The target was the arsenate reductase ArsC from the Bacteroidota/Chlorobiota group.

Target sequence: MKILFVCTGNSCRSQTAEGLLKTLKPGFEVFSAGVKPEKEISKYAVKVLKNIDIDISEQYPKDIEIFKNKKFDYIITFSQSAKNKTKEYNLKSKKKLHFEIDDPFGATGTEYEILKKYERMRDDILKILNRLYEPDNRR

Starting minibinder sequence: MELSEEAKEFLRIQKEILGKIAGAIAFLESGKATEKEEKQAIRLIKVYSSLFSSEARDFIASQ

Predicted starting complex, target first:
Amino acid sequence: MKILFVCTGNSCRSQTAEGLLKTLKPGFEVFSAGVKPEKEISKYAVKVLKNIDIDISEQYPKDIEIFKNKKFDYIITFSQSAKNKTKEYNLKSKKKLHFEIDDPFGATGTEYEILKKYERMRDDILKILNRLYEPDNRR
Amino acid sequence: MELSEEAKEFLRIQKEILGKIAGAIAFLESGKATEKEEKQAIRLIKVYSSLFSSEARDFIASQ
């Protein structure tokens, strides 16, 4: 199964989804992209996934444009701009789903308060993925 | 006391998650896991524990 996650910056939400789904379904081909990709993956996203033993530190932001000629089974968007760009580029998939998830990028407060917002983003995405997909190594 | 339909669904989901955690533990206890499979099973225990807590938080908030 070939899955594309799209958000605005591809530093937080779609990177988190890529890491989580690769863990839950190792046999899936999982990708992520952004409408306006950031320079690098968020250190806070890396941290909140490392807290559950998932290493996404080697993942990187990618422009959705590089996927224009690829076909997916699912395209899942986490921001309105991602939904609009997916339609604009006429990206091909068997199914398109949209789940609005608050962008934790630019969160303010103590480091603890910022990490709690990223943790909430991670957990909300995990709930979505658990409803859509079952893990491969379940007995 | 009678449980609401929402509470019954919450408990069903929590039992499902606990079953996944228990299965991963049983696999680790079996002695049959490779090193890679051990790391994966521990990772899934952490993932499902996080989900278990998050579902409870959201259920409490919905009451």

All structures and effects on binding were computed, and none was measured.

The first design carried I13H, and its predicted affinity was lower than that of the starting binder. I13, in the binder's first helix, had only grazed target R131. Histidine replaced its branched hydrocarbon with a more polar ring, but the variant could not be placed reliably on the target, so the contacts did not explain the loss. The starting sequence remained the running best.

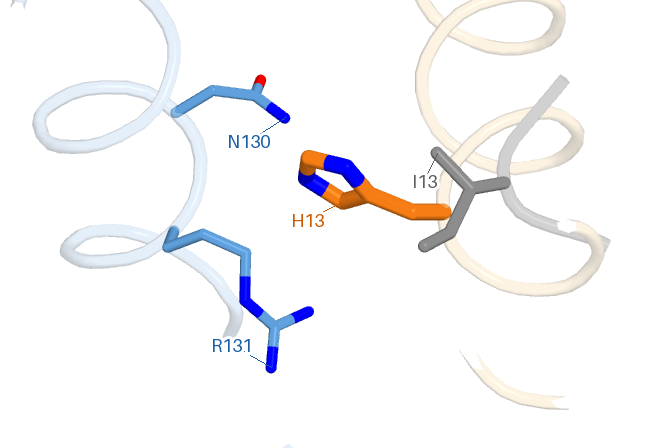
Binder mutation I13H beside target N130 and R131, with the old side chain in gray, the new one in orange and target residues in blue. In every panel, a dashed line is a polar contact in that particular model; the discussion ignores those that don't recur across predictions.

Q40K was predicted to be damaging. In the binder's second helix, Q40 had formed a hydrogen bond to the backbone of target T23. Lysine is longer than glutamine and ends in a positive charge, so it may have fitted that spot less well. Its own contacts were uncertain, and the mutation was dropped.

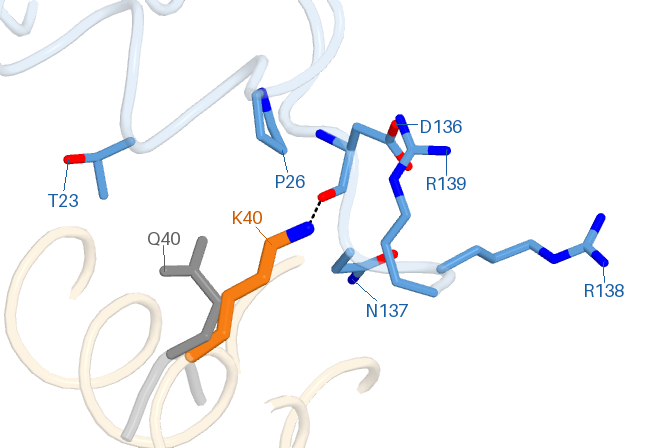
Binder mutation Q40K with target T23, P26 and the stretch from D136 to R139.

The combination A41T/S50W/D58E was inferior to the running best by the score. All three positions lay in the second helix. Binder A41 had made no lasting contact, S50 had hydrogen-bonded to target R122 and D123, and binder D58 had formed salt bridges with target R120 and K127. A bulky tryptophan could have crowded the site of the small serine, and glutamate could have carried the negative charge too far out. With no dependable model of the complex, neither explanation could be checked.

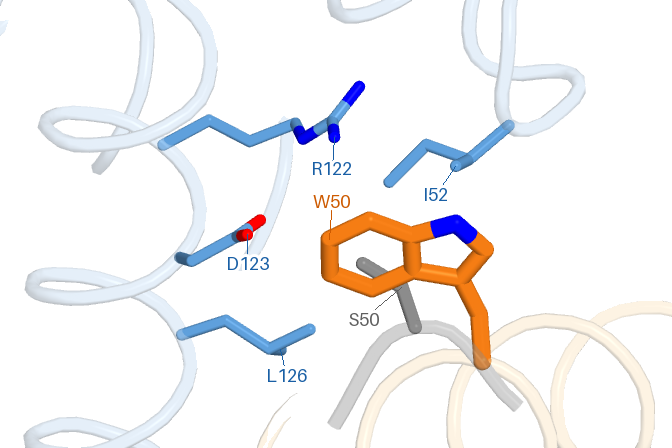
Binder mutation S50W among target I52, R122, D123 and L126.

Q40E/R43Q/E55D, also in the second helix, gave a predicted loss. Binder R43 had rested against target T23, D53 and I54 and hydrogen-bonded to the D53 backbone. Binder E55 had lain against target K127 and paired with target R131. The mutations shortened both side chains, removed the arginine's charge and put an acid where Q40 had bonded to the target backbone. Any of these could have mattered, and the variant's position on the target was unresolved.

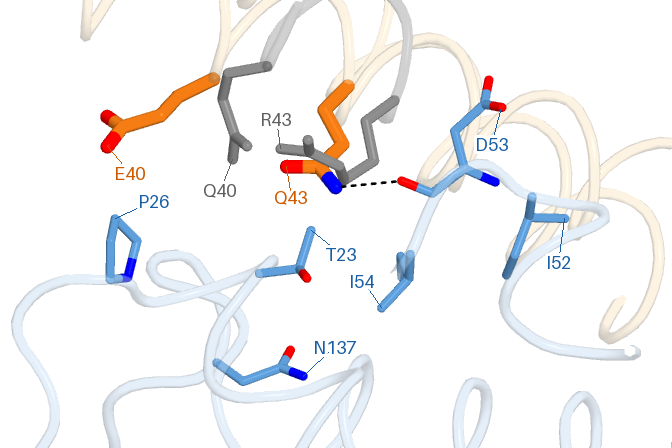
Binder mutations R43Q and Q40E near target T23, P26, I52, D53 and I54.

With K46W/V47F/S54Q, predicted affinity was much lower. Along the second helix, K46 had touched target I52 and formed a salt bridge with target D53, V47 had met target L126, and S54 had sat against target D123. Every replacement was larger, and tryptophan also removed a positive charge. Crowding of a closely fitting helix face was a plausible cause, although no trustworthy arrangement emerged to show it.

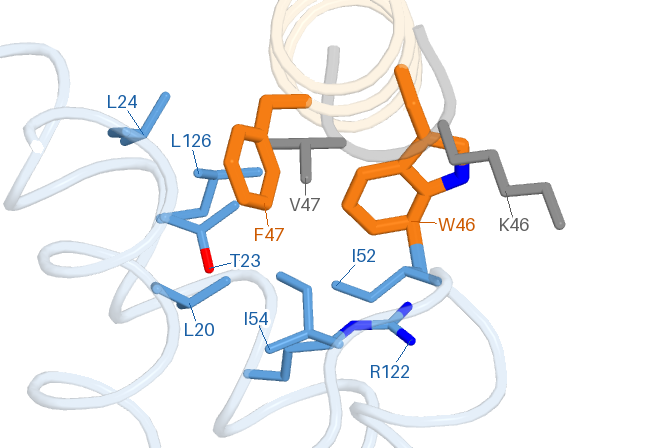
Binder mutations V47F and K46W with target residues including L24, I52, I54 and L126.

A56E was predicted to be advantageous. Neither the alanine nor the glutamate at this second-helix position kept a steady contact with the target, so the contacts did not account for the gain. Glutamate can make a helix surface more polar and shifts a protein's overall charge, but any such contribution here was conjecture. The design became the running best, and A56E was carried forward.

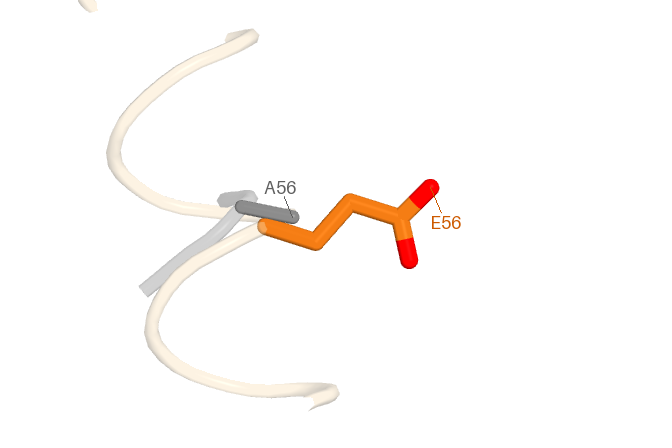
Binder mutation A56E, with no target residue near enough to be drawn.

On that background, E16A/L44M/K46R brought a large predicted loss. Binder E16, in the first helix, had been close to the similarly charged target E134. In the second helix, L44 had brushed target T23 and L24, while K46 had retained its salt bridge with target D53. Removing a repulsion and making two conservative swaps might look harmless, yet the variant had no well-defined binding position. The old contacts did not reveal which mutation was responsible.

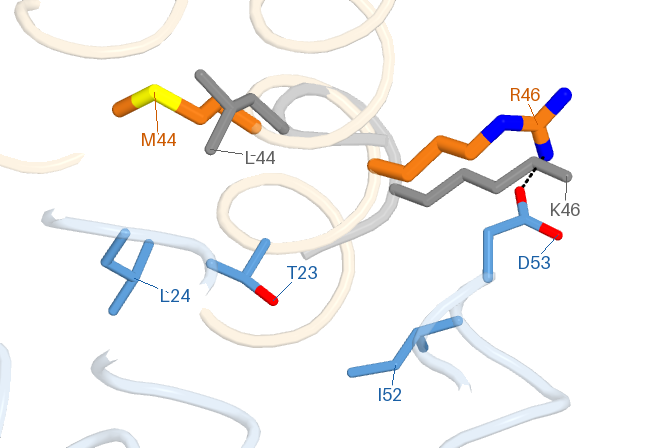
Binder mutations K46R and L44M beside target T23, L24, I52 and D53.

K20Y/K46Q/L51D was predicted to be strongly damaging. Binder K20, in the first helix, had made only glancing contact with target N130, whereas K46 had paired with target D53 and L51 had nestled against target L126, K127 and N130. Glutamine could not preserve the salt bridge. Aspartate in place of leucine would also put a charge where hydrocarbon had packed, and shielding a charge from water is costly. Both were reasonable suspects, but the mutations came together and the new complex was too uncertain to interpret.

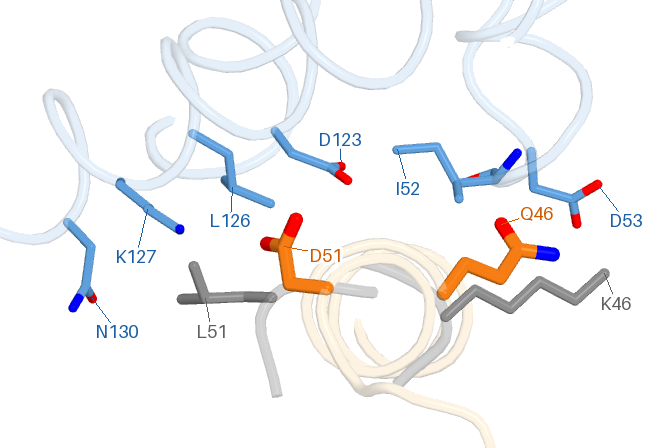
Binder mutations L51D and K46Q, with the variant laid onto the earlier design's pose, near target I52, D53, L126, K127 and N130.

Predicted affinity was lower with Q40N. Asparagine has the same amide group as glutamine on a side chain one carbon shorter. It lost the hydrogen bond to the backbone of target T23 and found no steady replacement, which suggested that it fell short of the surface. Reach alone was unlikely to be enough here, since the longer lysine had also fared poorly. Elsewhere, binder E55 gained a salt bridge with target K127, but the A56E design stayed ahead.

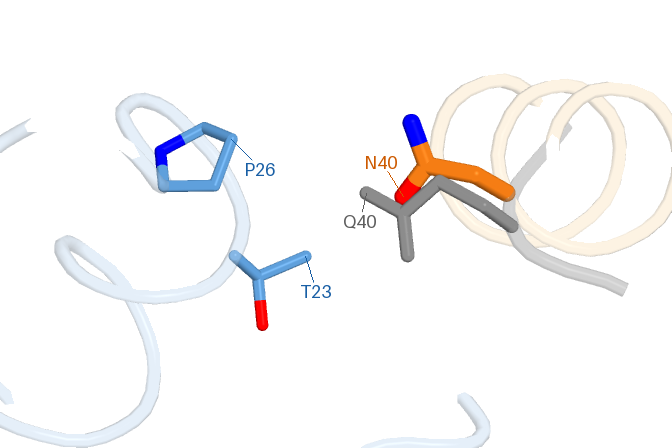
Binder mutation Q40N next to target T23 and P26.

E16Q/Q40H/S50Q produced a predicted gain. At binder position 16, the neutral amide removed the like-charge pairing with target E134, lay against that residue and hydrogen-bonded to both it and target N130. Binder H40 gave up the backbone hydrogen bond and only skimmed target T23 and P26. Binder Q50 kept a hydrogen bond to target D123 and lost the one to R122, while its longer side chain packed against target I52, R122 and D123.

Relief of repulsion and fuller packing were both plausible benefits, though no single mutation could be credited. All three joined A56E in the new running best.

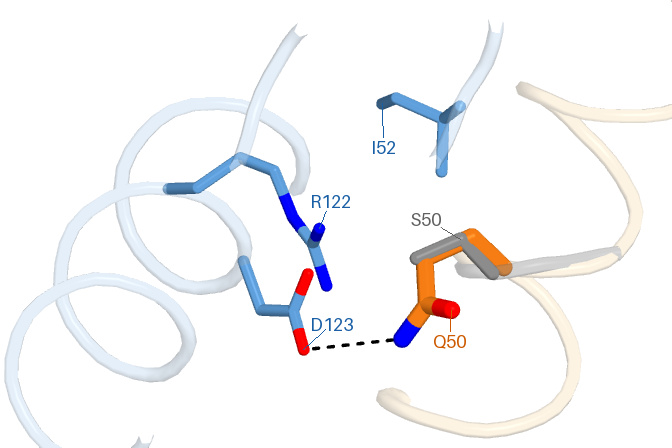
Binder mutation S50Q with target I52, R122 and D123.

D58T was predicted to be tolerated, leaving the score about the same. Binder D58 had formed salt bridges with target R120 and K127, but had also sat near the negative target D124. Threonine replaced these interactions with a hydrogen bond to target K127, so lost attraction and lost repulsion may have roughly cancelled. Binder R12 also came near the like charge of target R138. The mutation was not kept.

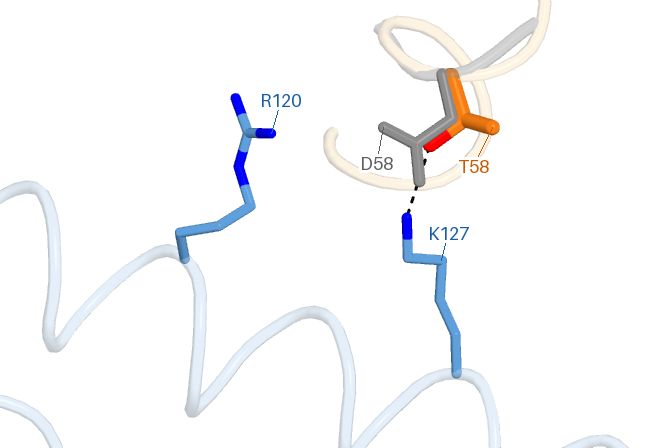
Binder mutation D58T beside target R120 and K127.

K20Q was far superior to the running best by the score. The lysine had scarcely reached target N130, whereas glutamine settled against P135 in a target loop. Nearby, binder Q16 stopped packing against target E134. A neutral side chain may have been easier to accommodate beside the nonpolar proline ring than a charged one, although the change in contacts was modest for so large an effect. Because it was made alone, K20Q could take the credit, and it was carried into the new running best.

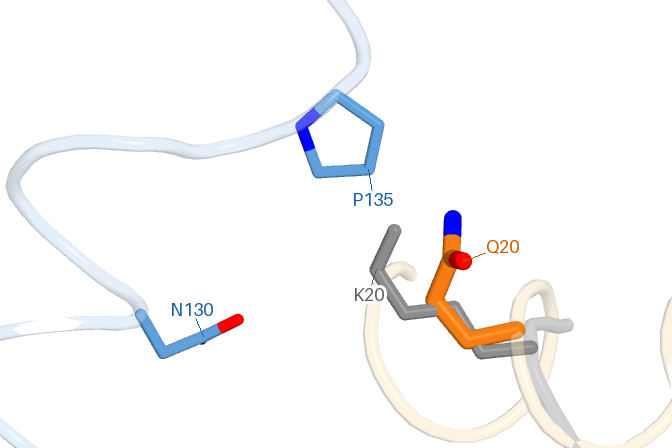
Binder mutation K20Q near target N130 and P135.

The design with I13E/E55T/R57Y had lower predicted affinity. Binder E13 preserved the isoleucine's packing against target R131 and added a salt bridge to it, but also approached the negative target E134. Binder T55 lost the glutamate's bridge to target R131 and kept only light contact with target K127. Binder R57 had paired with target D123, despite lying near the positive target R120, and tyrosine made no steady contact in its place.

Elsewhere, binder Q16 regained its packing against target E134, while binder D58 lost both its bridge to target K127 and its proximity to target D124. The new salt bridge apparently did not make up for those surrendered along the second helix.

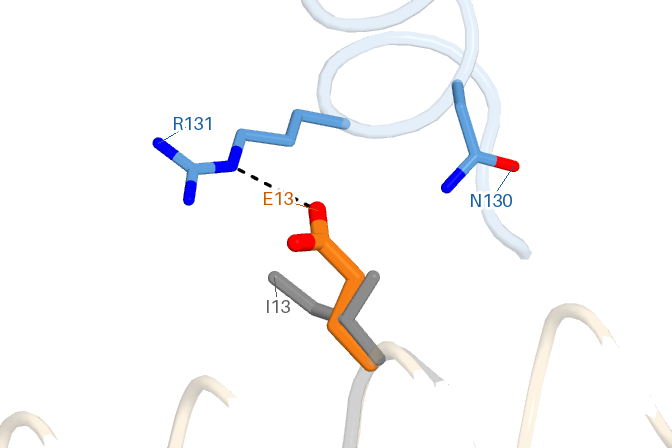
Binder mutation I13E with target N130 and R131.

A24N left predicted affinity essentially unchanged. This first-helix position had no persistent contact with the target as either alanine or asparagine, so the added amide seemed to have no partner across the interface. The running best kept its alanine.

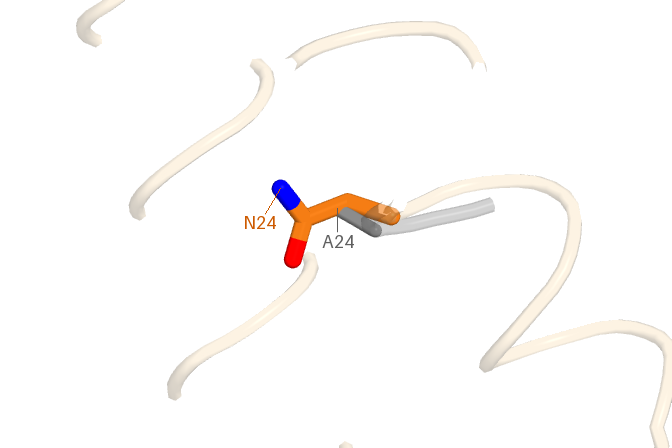
Binder mutation A24N, with no target residue within drawing distance.

A large predicted loss followed from L44I/S54E/R57E. Binder L44 had packed against target T23 and L24, and isoleucine, which branches closer to the backbone, retained only L24. Binder E54 gained a salt bridge with target R120 and touched target D123 and K127, but brought a negative charge beside target D123 and D124. Binder E57 lost the arginine's bridge to target D123 and had no steady partner.

Although binder D58 was no longer close to target D124, the helix had become more acidic opposite an acidic pair. That mismatch probably contributed, alongside the reduced packing.

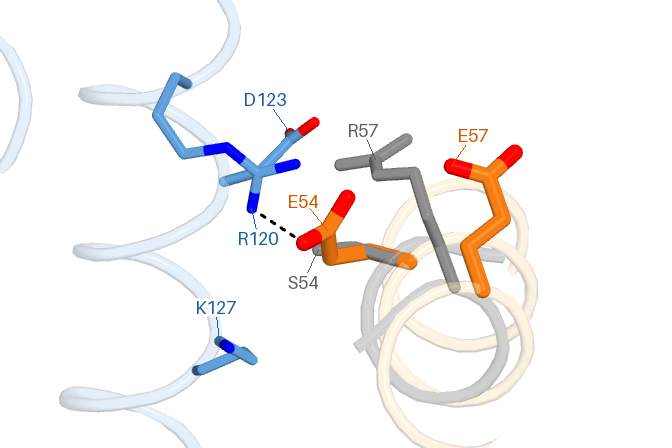
Binder mutations S54E and R57E facing target R120, D123 and K127.

S4T/Q16E/Q20K was far inferior by the score. Binder position 4, in a loop, made no steady contact before or after. The other mutations restored starting residues. Binder E16 lost the glutamine's hydrogen bond to target N130 and its packing against target P135, and again faced the like charge of target E134. Binder K20 traded contact with target P135 for a hydrogen bond to target N130, and binder I13 no longer packed against target R131. The result agreed with the earlier predicted benefit of K20Q, and showed that a new hydrogen bond need not signal a better design.

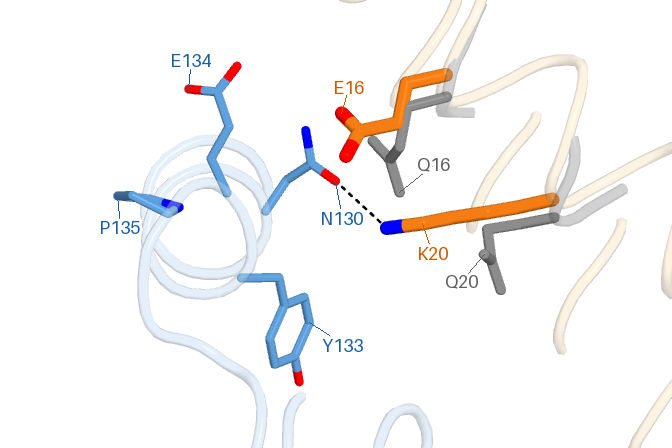
Binder mutations Q16E and Q20K beside target N130, Y133, E134 and P135.

F10Y was predicted to be neutral. It added a hydroxyl to an aromatic ring in the first helix, and neither ring engaged the target consistently. The running best stayed as it was.

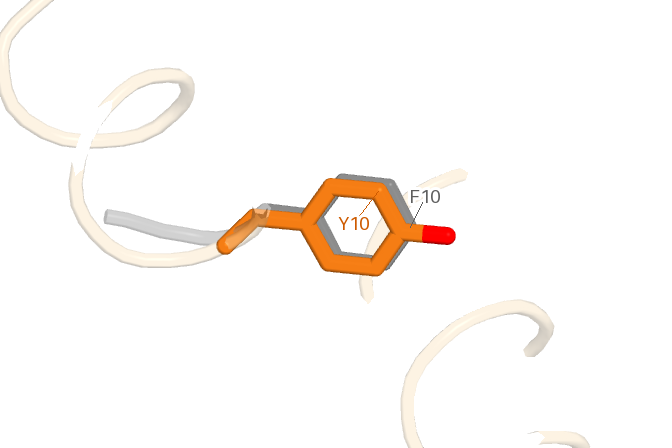
Binder mutation F10Y, with no target residue close enough to appear.

For Q16N/Q20E/F52Y, predicted affinity was much lower. The shorter binder N16 lost the contacts with target N130 and P135 and only grazed target E134. Binder E20, similar to glutamine in shape but charged, no longer held against target P135, and binder I13 again lost its packing against target R131. Position 52, in the binder's second helix, had no steady contact with either side chain. The pattern suggested that both length and neutrality mattered beside this target loop, though the individual effects were not separated.

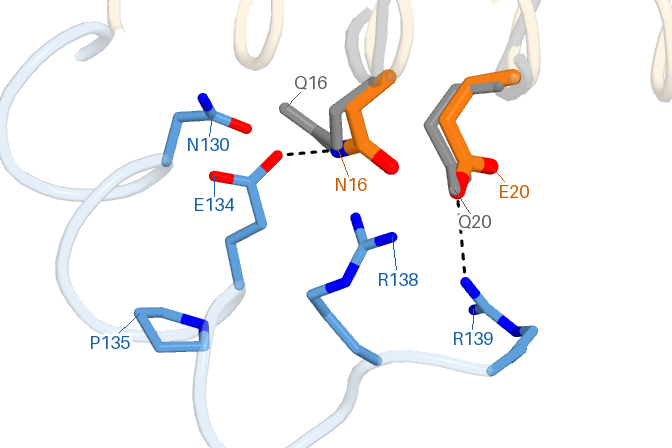
Binder mutations Q16N and Q20E with target N130, E134, P135, R138 and R139.

The best design overall was E16Q/K20Q/Q40H/S50Q/A56E. It was far superior to the start by the score, and its interface was predicted with confidence.

Final minibinder sequence: MELSEEAKEFLRIQKQILGQIAGAIAFLESGKATEKEEKHAIRLIKVYSQLFSSEERDFIASQ

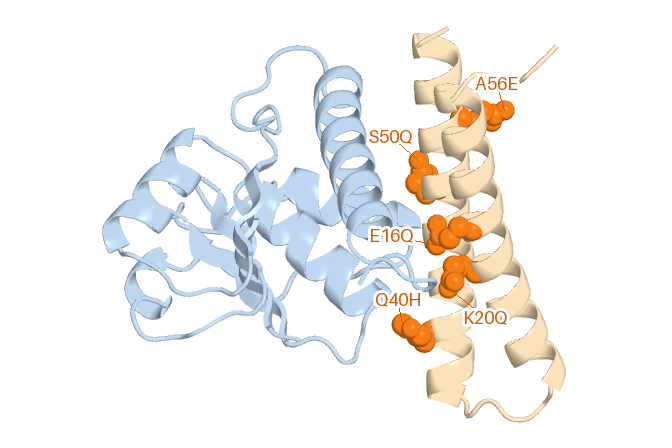
The whole final complex, with the target in pale blue, the binder in pale orange and side chains that differ from the start as orange spheres.

The predictions favored a binder whose second helix supplied a hydrophobic center, with L44, V47, Y48 and L51 covering a target surface that included L24, I54 and L126. Polar and charged residues surrounded it. Binder R43 and K46 met target D53, H40 lay against target T23, and Q50, the small S54 and R57 gathered around target D123. Binder E55 paired with target R131, against which I13 also packed, and binder R12 paired with target E134. Most of these positions were changed only in combination or not at all, so their individual needs remained inferences. The salt bridges of binder D58 appeared dispensable, while E56 helped without any steady contact.

On the first helix, the predictions favored neutral amides long enough to reach target N130 and P135, namely glutamine at binder positions 16 and 20, with the firmest evidence at 20. They disfavored histidine at binder position 13 and lysine or asparagine at 40. They also went against combinations that put charges at 16 and 20, large aromatic rings at 46, 47 or 50, an acid in place of L51, or additional acids opposite target D123 and D124.